Designing a nanobody against an adenylate/guanylate cyclase domain-containing protein

Target: MSAGTEQRKLAAIMFTDMVGYSALAQRNEALAIELLEEHRRLLRSIFPHHNGHEIETAGDAFLVELASALEATRCAVEIQRGLSARNQAQPPERPIQLRIGIHVGDVVHKDGKVMGDAVNIAARIEPLAEPGGICISNAVFEQVRNKVELPLVRLGEPELKNIDAPVVAIAARSRSQSNAGRWLLRPACLCWWWLTFSCF

Starting nanobody, numbered sequentially along the chain: QVQLVESGGGLVRPGGSLRLSCAASGSISSFGNIGWYRQAPGKQRELVARIFFFGYLNYADSVKGRFTISRDNAKNAVYLQMNSLKPEDTAVYYCNAQSRGDGLGNYWGQGTQVTVSS

Co-folded model of the target and the binder:
């Protein structure tokens, strides 16, 4: 059988998730919908600044494709800064907080569907971010480490469960570090392993 | 318009197992995500596990390694296999689905009680 034409490309994938949306929707559906729509408007106003392509909205989550790790990281930073400023101007019971995960890798486009390990990796990295934070994979870190003015803190542990050793951002968890952040790639090897098993 | 119906709850001893089922009135492949939340008395509803349309499985830390979420698109059903149950897992378990794309849908089932007690 002839398969439909698929297009493979290297892309940065950003996955966002709104903290606490479903619980809020259960308690106050009207407010939840209002905040959902507001965050969608804000994020969609920012994506074009970085040539971001919205692949899909999945409930309170966005899946976004960007041309490079640098653009994706800058996009995520603008989003979090915009939300932080918005939240400062709002009553404390109406926050909009996102966690953002970013990975760069191969993406396959076929008939409106998006597939590929980069999508899954970005999604798995996202929960490692604190609310209002950004978590990036080692692959993204290697491409942006000297090009962004952000404090980056490696979250990698020697015994990471089956995830890439994500390098975390950012947000301010002031953890004193004794210069022990070895940037060697053992966690990247574990990530490569994981991708092999999960993709097939 | 979407209806979600949970089943499989009950009383079980610590260390036991239960399998929850969520039957959807429409195609579950059309949702952005679908999964399970739980609410213990006096607490807010919290995520247990969910499946995104692209296949990603997202678990709460408290259930990783003990609970497994799965789906059967042909039956329009989502399942939660709960093993090694603890008293702390006692709650009402709710099926939840969220719309894909620009949709605003956030649909809940009626819930099924799970009680883990000696």
């Amino acid at each position: 059988m002839s398969a439909g034409t698929e297009q493979r490309k290297l892309a940065a994938i950003m996955f966002t998730d709104m903290v606490g949306y479903s619980a809020l929707a259960q308690r106050n559906e009207a407010l939840a919908i209002e905040l959902l729509e507001e965050h969608r408007r804000l994020l969609r106003s920012i994506f074009p600044h970085h040539n971001g392509h919205e692949i899909e909205t999945a409930g309170d989550a966005f899946l976004v494709e960007l041309a490079s790790a640098l653009e994706a990281t800058r996009c995520a930073v603008e989003i979090q800064r915009g939300l932080s400023a918005r939240n400062q101007a709002q009553p404390p019971e109406r926050p909009i907080q996102l966690r953002i995960g970013i990975h760069v890798g191969d993406v396959v486009h076929k008939d409106g569907k998006v597939m590929g390990d980069a999508v899954n990796i970005a999604a798995r990295i996202e929960p490692l971010a604190e609310p209002g934070g950004i978590c990036i994979s080692n692959a993204v870190f290697e491409q942006v480490r000297n090009k962004v003015e952000l404090p980056l803190v490696r979250l990698g542990e020697p015994e990471l469960k089956n995830i890439d050793a994500p390098v975390v951002a950012i947000a301010a968890r002031s953890r004193s570090q004794s210069n022990a952040g070895r940037w060697l790639l053992r966690p990247a090897c574990l990530c490569w392993w994981w991708l092999t098993f999960s993709c097939f | 318009q979407v209806q979600l119906v949970e089943s499989g709850g009950g009383l079980v001893r610590p260390g036991g197992s239960l399998r929850l089922s969520c039957a959807a009135s429409g195609s579950i492949s059309s949702f952005g995500n679908i999964g399970w939340y739980r609410q213990a008395p006096g607490k807010q509803r919290e995520l247990v596990a969910r499946i995104f349309f692209f296949g990603y499985l997202n678990y709460a830390d408290s259930v990783k390694g003990r609970f497994t979420i799965s789906r059967d698109n042909a039956k329009n059903a989502v399942y939660l296999q709960m093993n090694s149950l603890k008293p702390e897992d006692t709650a009402v378990y709710y099926c939840n689905a969220q719309s894909r794309g620009d949709g605003l849908g956030n649909y809940w089932g009626q819930g099924t009680q799970v009680t883990v007690s000696s």

All structures and binding effects here are computed, not measured, and would need experiments to confirm them.

1. As for swapping F to W at position 54 and N to I at position 58, both in CDR2, the binder ends up with far worse predicted binding. F54 had nestled against target F15, V119 and A123, while N58 only grazed target P127. Tryptophan may be too bulky here, but with two swaps and no reliable pose, the cause stays open.

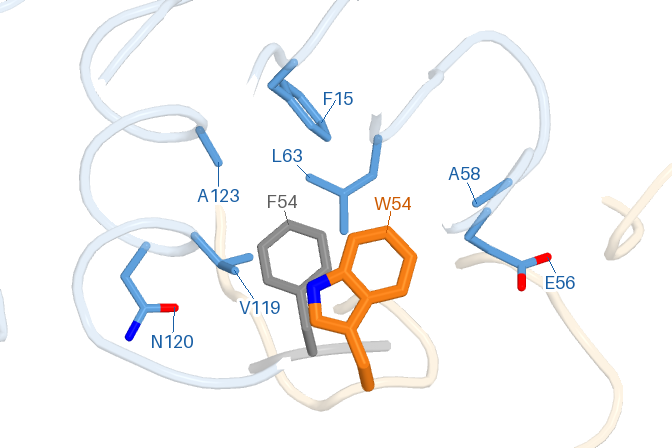
F to W at position 54 near target F15, V119 and A123, with the old side chain gray, the new one orange and target residues blue. These views use one predicted model apiece and draw its polar contacts as dashes; the text counts only contacts that most of the models share.

2. The variant with Y to F at position 56 and Q to R at position 98, modelled with the target, is seemingly a weaker binder. Y56 had hydrogen-bonded to the target's A123 backbone, and Q98, in CDR3, to its S22 and D60 backbone. No dependable pose emerges, and either swap could be responsible.

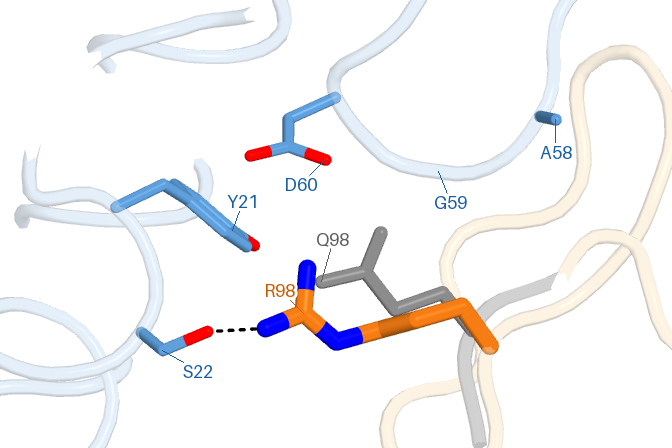
Q to R at position 98, near target S22, G59 and D60.

3. The variant with F to L at position 53 binds worse, the prediction suggests. This CDR2 ring had rested on target E56 and A58. The new pose is uncertain, but leucine may cover that strand less well than a flat ring.

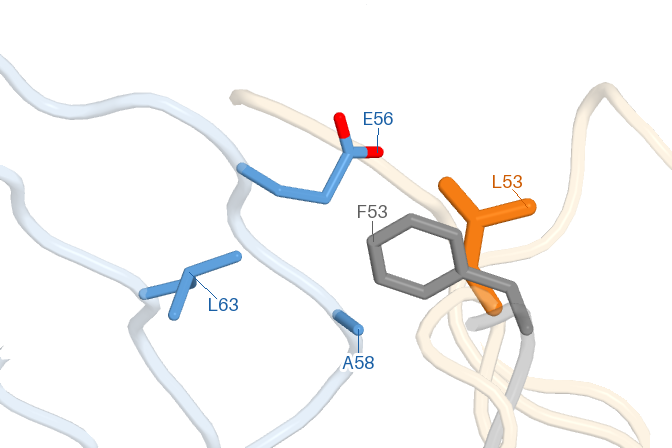
F to L at position 53, beside target E56, A58 and L63.

4. Computationally, the binder carrying N to Y at position 96 and Q to N at position 98 compares favorably with the starting design. Y96 leans on target S22, which N96 hardly reached. The shorter N98 gives up glutamine's hydrogen bonds but stays against target G59, and binder N106 picks up target Y21 and A25. Better helix packing may outweigh these losses and others at target A58 and D60, though neither swap can be credited alone. Both are kept.

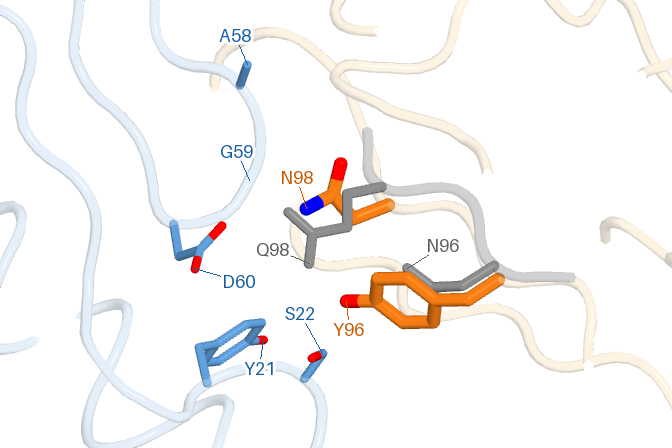
N to Y at position 96 and Q to N at position 98, near target S22 and G59.

5. As for N to E at position 98, the binder ends up with much poorer predicted binding than the best design so far. N98 had sat against target G59. The variant has no trustworthy pose, but a negative charge so near target D60 is a plausible problem.

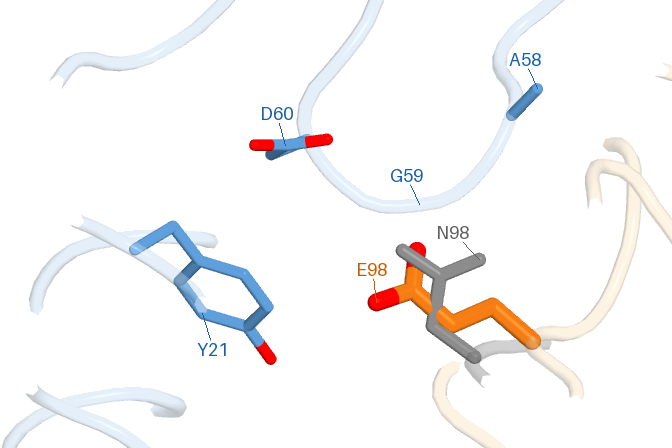
N to E at position 98, near target G59 and D60.

6. The variant with F to L at position 31 is seemingly a stronger binder in the model, and the swap is carried forward. Neither side chain at this CDR1 position touches the target consistently, so contacts do not explain the gain.

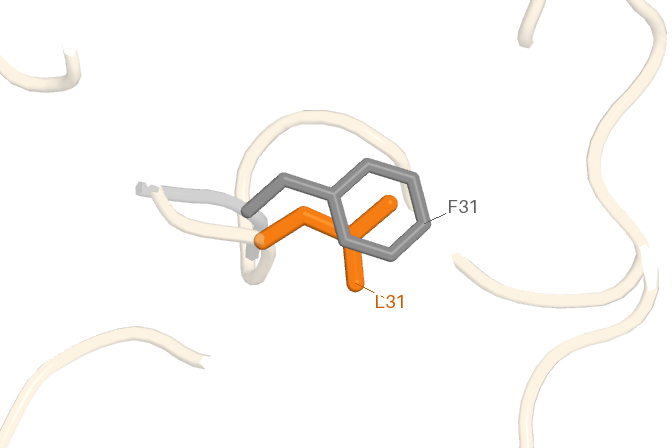
F to L at position 31, with no target residue close enough to draw.

7. The variant with N to R at position 58 is expected to bind better. N58 had no lasting contact, whereas arginine forms salt bridges with target D17 and E126, hydrogen-bonds to the A123 backbone and lies against P127. Binder R50 also regains its bridge to target D60. A long, positive side chain appears well suited to this acidic patch, and R58 stays.

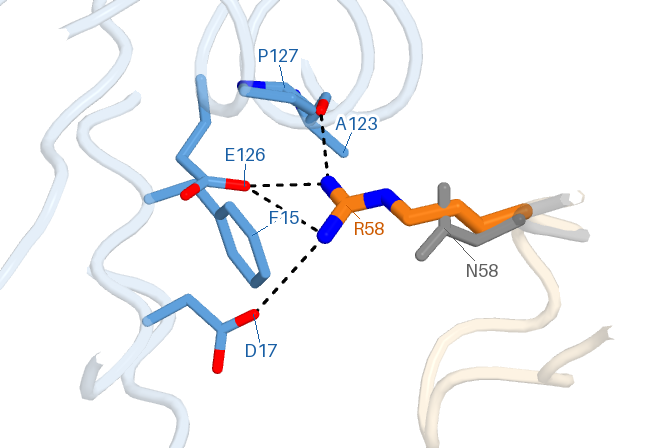
N to R at position 58, among target D17, A123, E126 and P127.

8. Computationally, the binder carrying Y to E at position 56 falls far behind the best design so far. The tyrosine had covered target N120, A123 and R124. Glutamate holds no steady contact, the pose shifts, and binder F53 and G103 lose contacts too. Despite the target's positive R124, this spot seems to favor a ring over a negative charge.

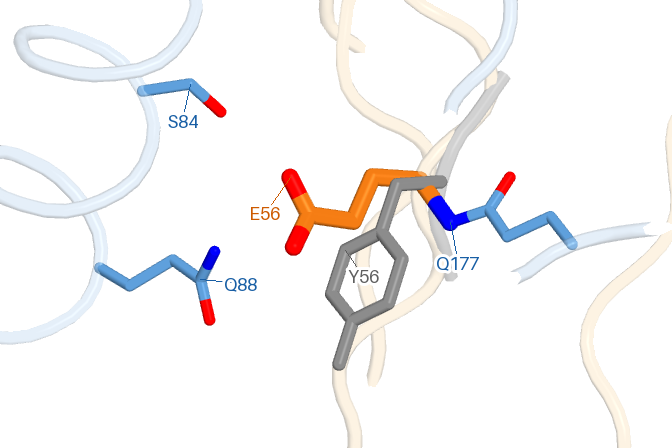
Y to E at position 56, with the old binder laid onto the new pose near target S84, Q88 and Q177.

9. As for R to W at position 58 and G to Q at position 101, the binder ends up far weaker in the prediction, without a convincing pose. Tryptophan cannot make arginine's salt bridges, and glutamine adds bulk where CDR3's backbone had bonded to target R40 and T57. Either could do the damage.

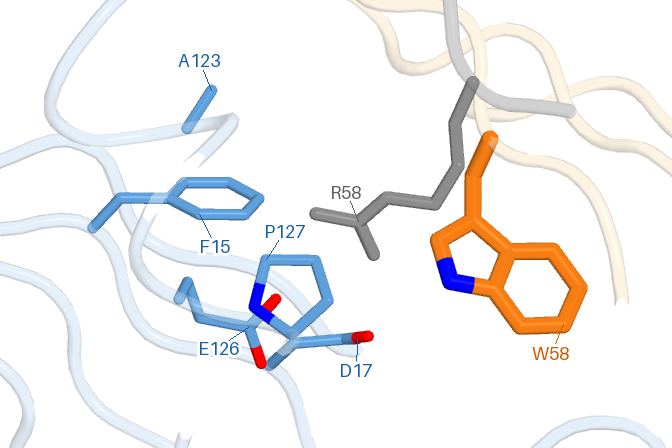
R to W at position 58, near target D17, E126 and P127.

10. The variant with N to S at position 33 and G to S at position 101, once modelled, is seemingly a much weaker binder. In CDR1, S33 loses asparagine's hydrogen bond to the target's A58 backbone. S101 keeps the bond to target T57 and trades R40 for E56, while binder F53 loses touch with target T57, A61 and L63. The new hydrogen bonds apparently do not make up for the losses.

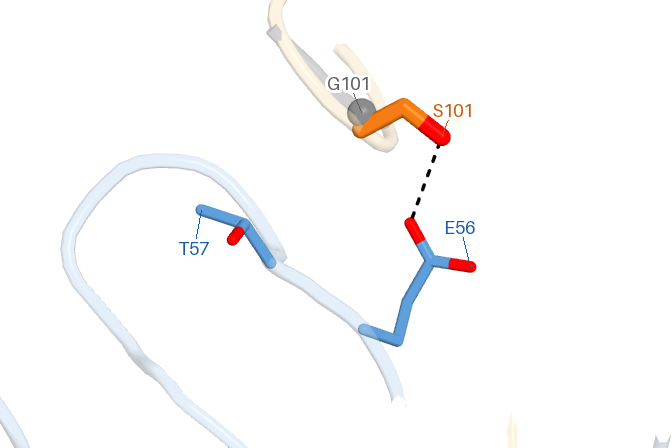
G to S at position 101, beside target E56 and T57.

11. The variant with N to L at position 33 and Y to R at position 56 is predicted to bind far worse. Leucine's side chain cannot hydrogen-bond and merely brushes target A58 and D60. R56 still contacts target A123 and R124 but not N120, and binder R58 loses its bond to target A123. Placing arginine beside the target's R124 may add to the cost.

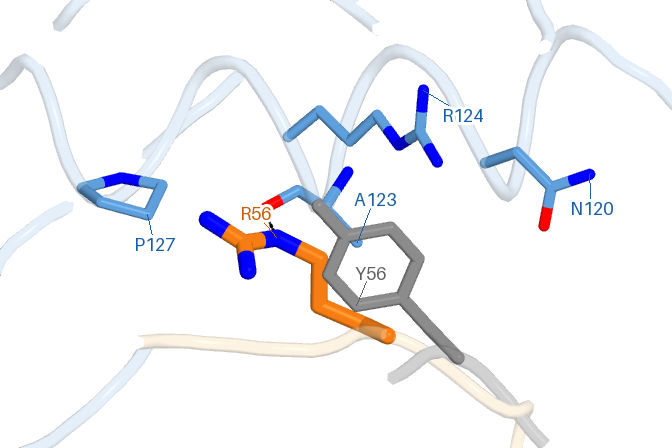
Y to R at position 56, near target N120, A123 and R124.

12. Computationally, the binder carrying G to K at position 32 compares very unfavorably with the best design so far. Lysine presses on target A58, which glycine only skimmed, but all three loops may feel the extra bulk: binder F53 loses target T57, Y56 loses N120, and S99 loses its backbone bond to G59.

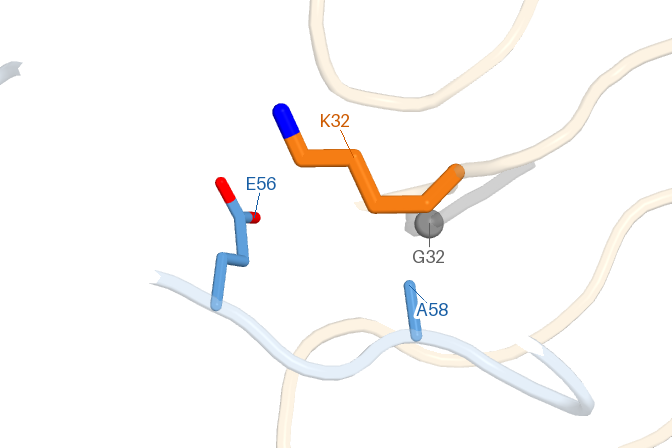
G to K at position 32, near target E56 and A58.

13. As for G to P at position 101, the binder ends up with sharply worse predicted binding. Glycine's backbone bonds to target R40 and T57 disappear, leaving only faint contact with E56 and T57. Proline lacks a backbone NH and restricts the loop's shape, which probably spoils the pairing with this strand.

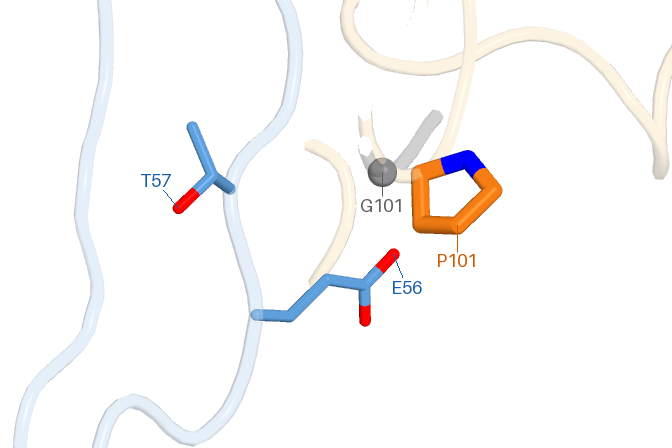
G to P at position 101, beside target E56 and T57.

14. The variant with R to E at position 58 is seemingly a far weaker binder when modelled. No pose is reliable, but the reversal would put a negative charge where arginine had bridged target D17 and E126, likely turning attraction into repulsion.

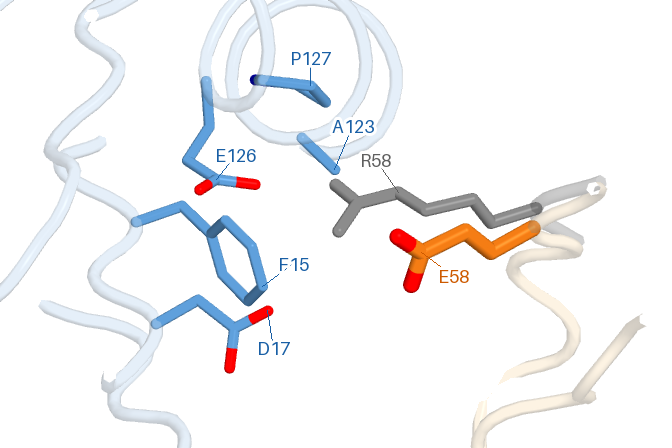
R to E at position 58, with the variant laid onto the earlier pose near target D17 and E126.

15. The variant with N to F at position 106 binds worse, by prediction. This CDR3 phenylalanine keeps contact with target Y21 and A25 and adds E29, A32 and I33, but loses asparagine's hydrogen bond to Y21. That bond may matter more than the extra surface covered.

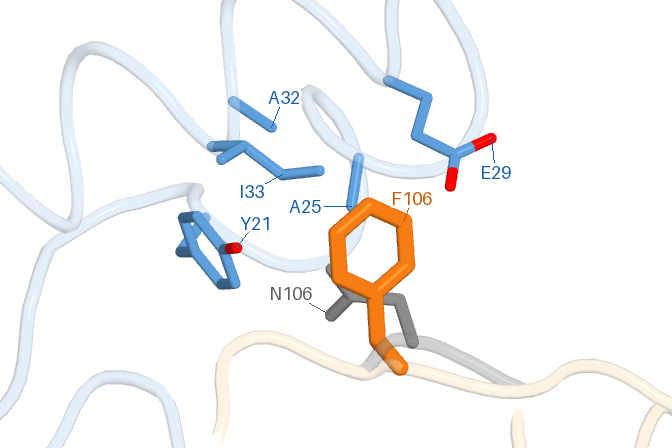
N to F at position 106, against target Y21, A25, E29, A32 and I33.

16. Computationally, the binder carrying N to Y at position 33 and S to E at position 99 does worse than the best design so far. Y33 trades the bond to the target's A58 backbone for bonds to S22 and D60, and E99 retains serine's backbone bond to target G59. However, binder R50 loses target D60, and binder F53 loses target T57 and A61. Either swap might be unsettling these neighbors.

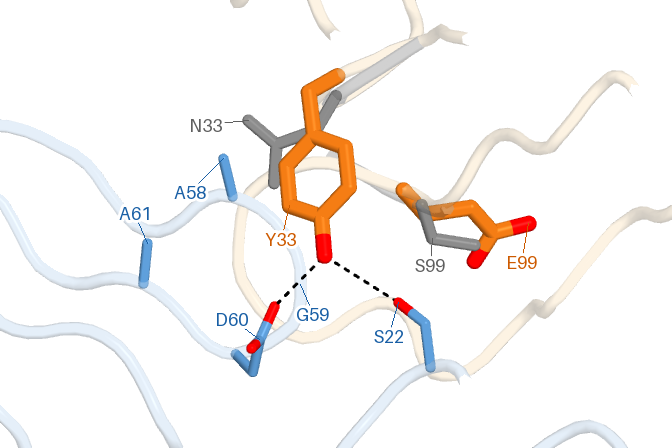
N to Y at position 33 and S to E at position 99, near target S22, A58, G59 and D60.

17. As for Y to H at position 56, the binder ends up with about the same predicted binding, and tyrosine stays. Histidine misses target N120 but still lies on A123 and R124, while binder F52 gains target A61. A smaller ring seems to suffice.

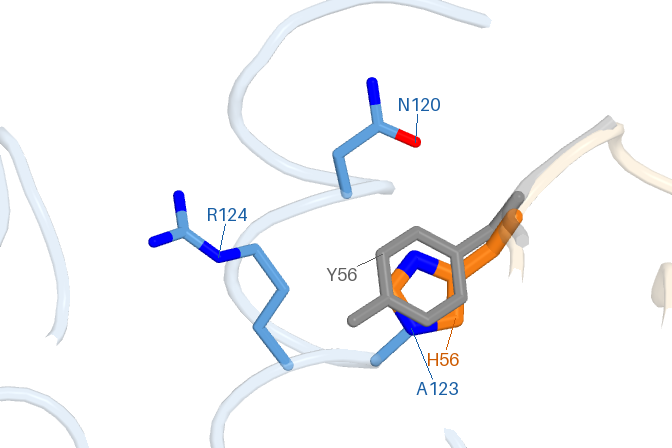
Y to H at position 56, near target N120, A123 and R124.

18. The variant with F to M at position 54, modelled in the complex, is seemingly no different as a binder, so phenylalanine remains. Methionine keeps target F15, L63 and V119 while losing A123, suggesting that this hydrophobic patch does not require a ring.

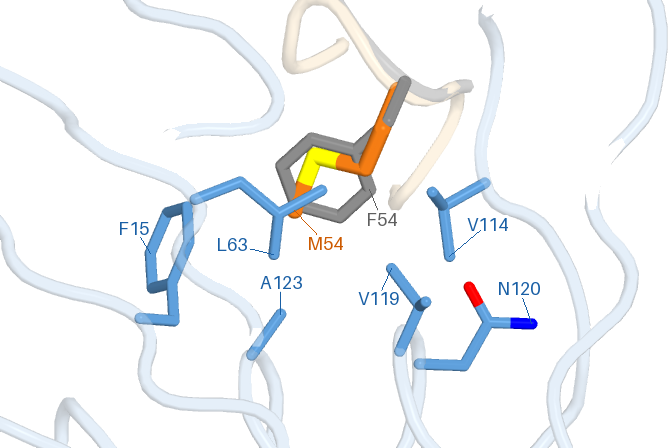
F to M at position 54, among target F15, L63, V119 and A123.

The best design overall comes from variant 7 and is predicted to bind far better than the start, with a confidently modelled interface. It carries F to L at position 31, N to R at 58, N to Y at 96 and Q to N at 98.

Final sequence: QVQLVESGGGLVRPGGSLRLSCAASGSISSLGNIGWYRQAPGKQRELVARIFFFGYLRYADSVKGRFTISRDNAKNAVYLQMNSLKPEDTAVYYCYANSRGDGLGNYWGQGTQVTVSS

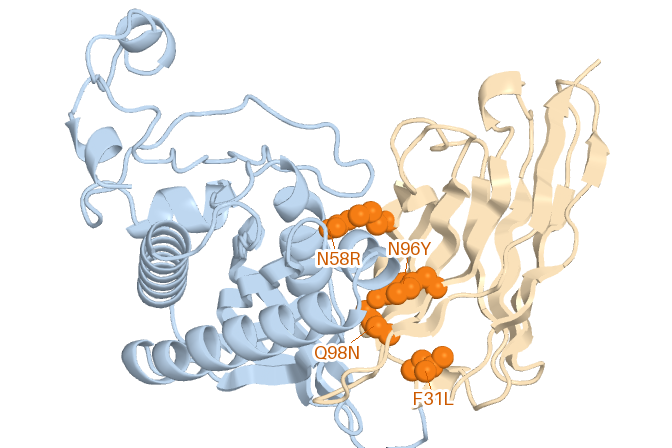
The final complex, with the target pale blue, the binder pale orange and side chains that differ from the start as orange spheres.

For this target, the predictions favor a CDR2 that combines positive charge with hydrophobic packing. Binder R50 and R58 meet target D17, D60 and E126. Position 53 prefers phenylalanine to leucine, position 54 takes phenylalanine or methionine against target F15, L63 and V119, and position 56 takes tyrosine or histidine over target A123 and R124.

In CDR3, they favor backbone pairing from binder S99 and G101 to target G59 and T57, alongside salt bridges from binder R100 to target E56 and binder D102 to target R44. Y96 with N98 suits the area around target S22 and G59, and N106 supplies a hydrogen bond to target Y21. In CDR1, they favor G32 and L31, and every variant that replaces N33 fares worse, though always with a second swap.

The predictions argue against glutamate at binder positions 56, 58 and 98, proline at 101, lysine at 32 and phenylalanine at 106. Extra contacts are no guarantee of a gain when they come at the expense of existing hydrogen bonds or packing.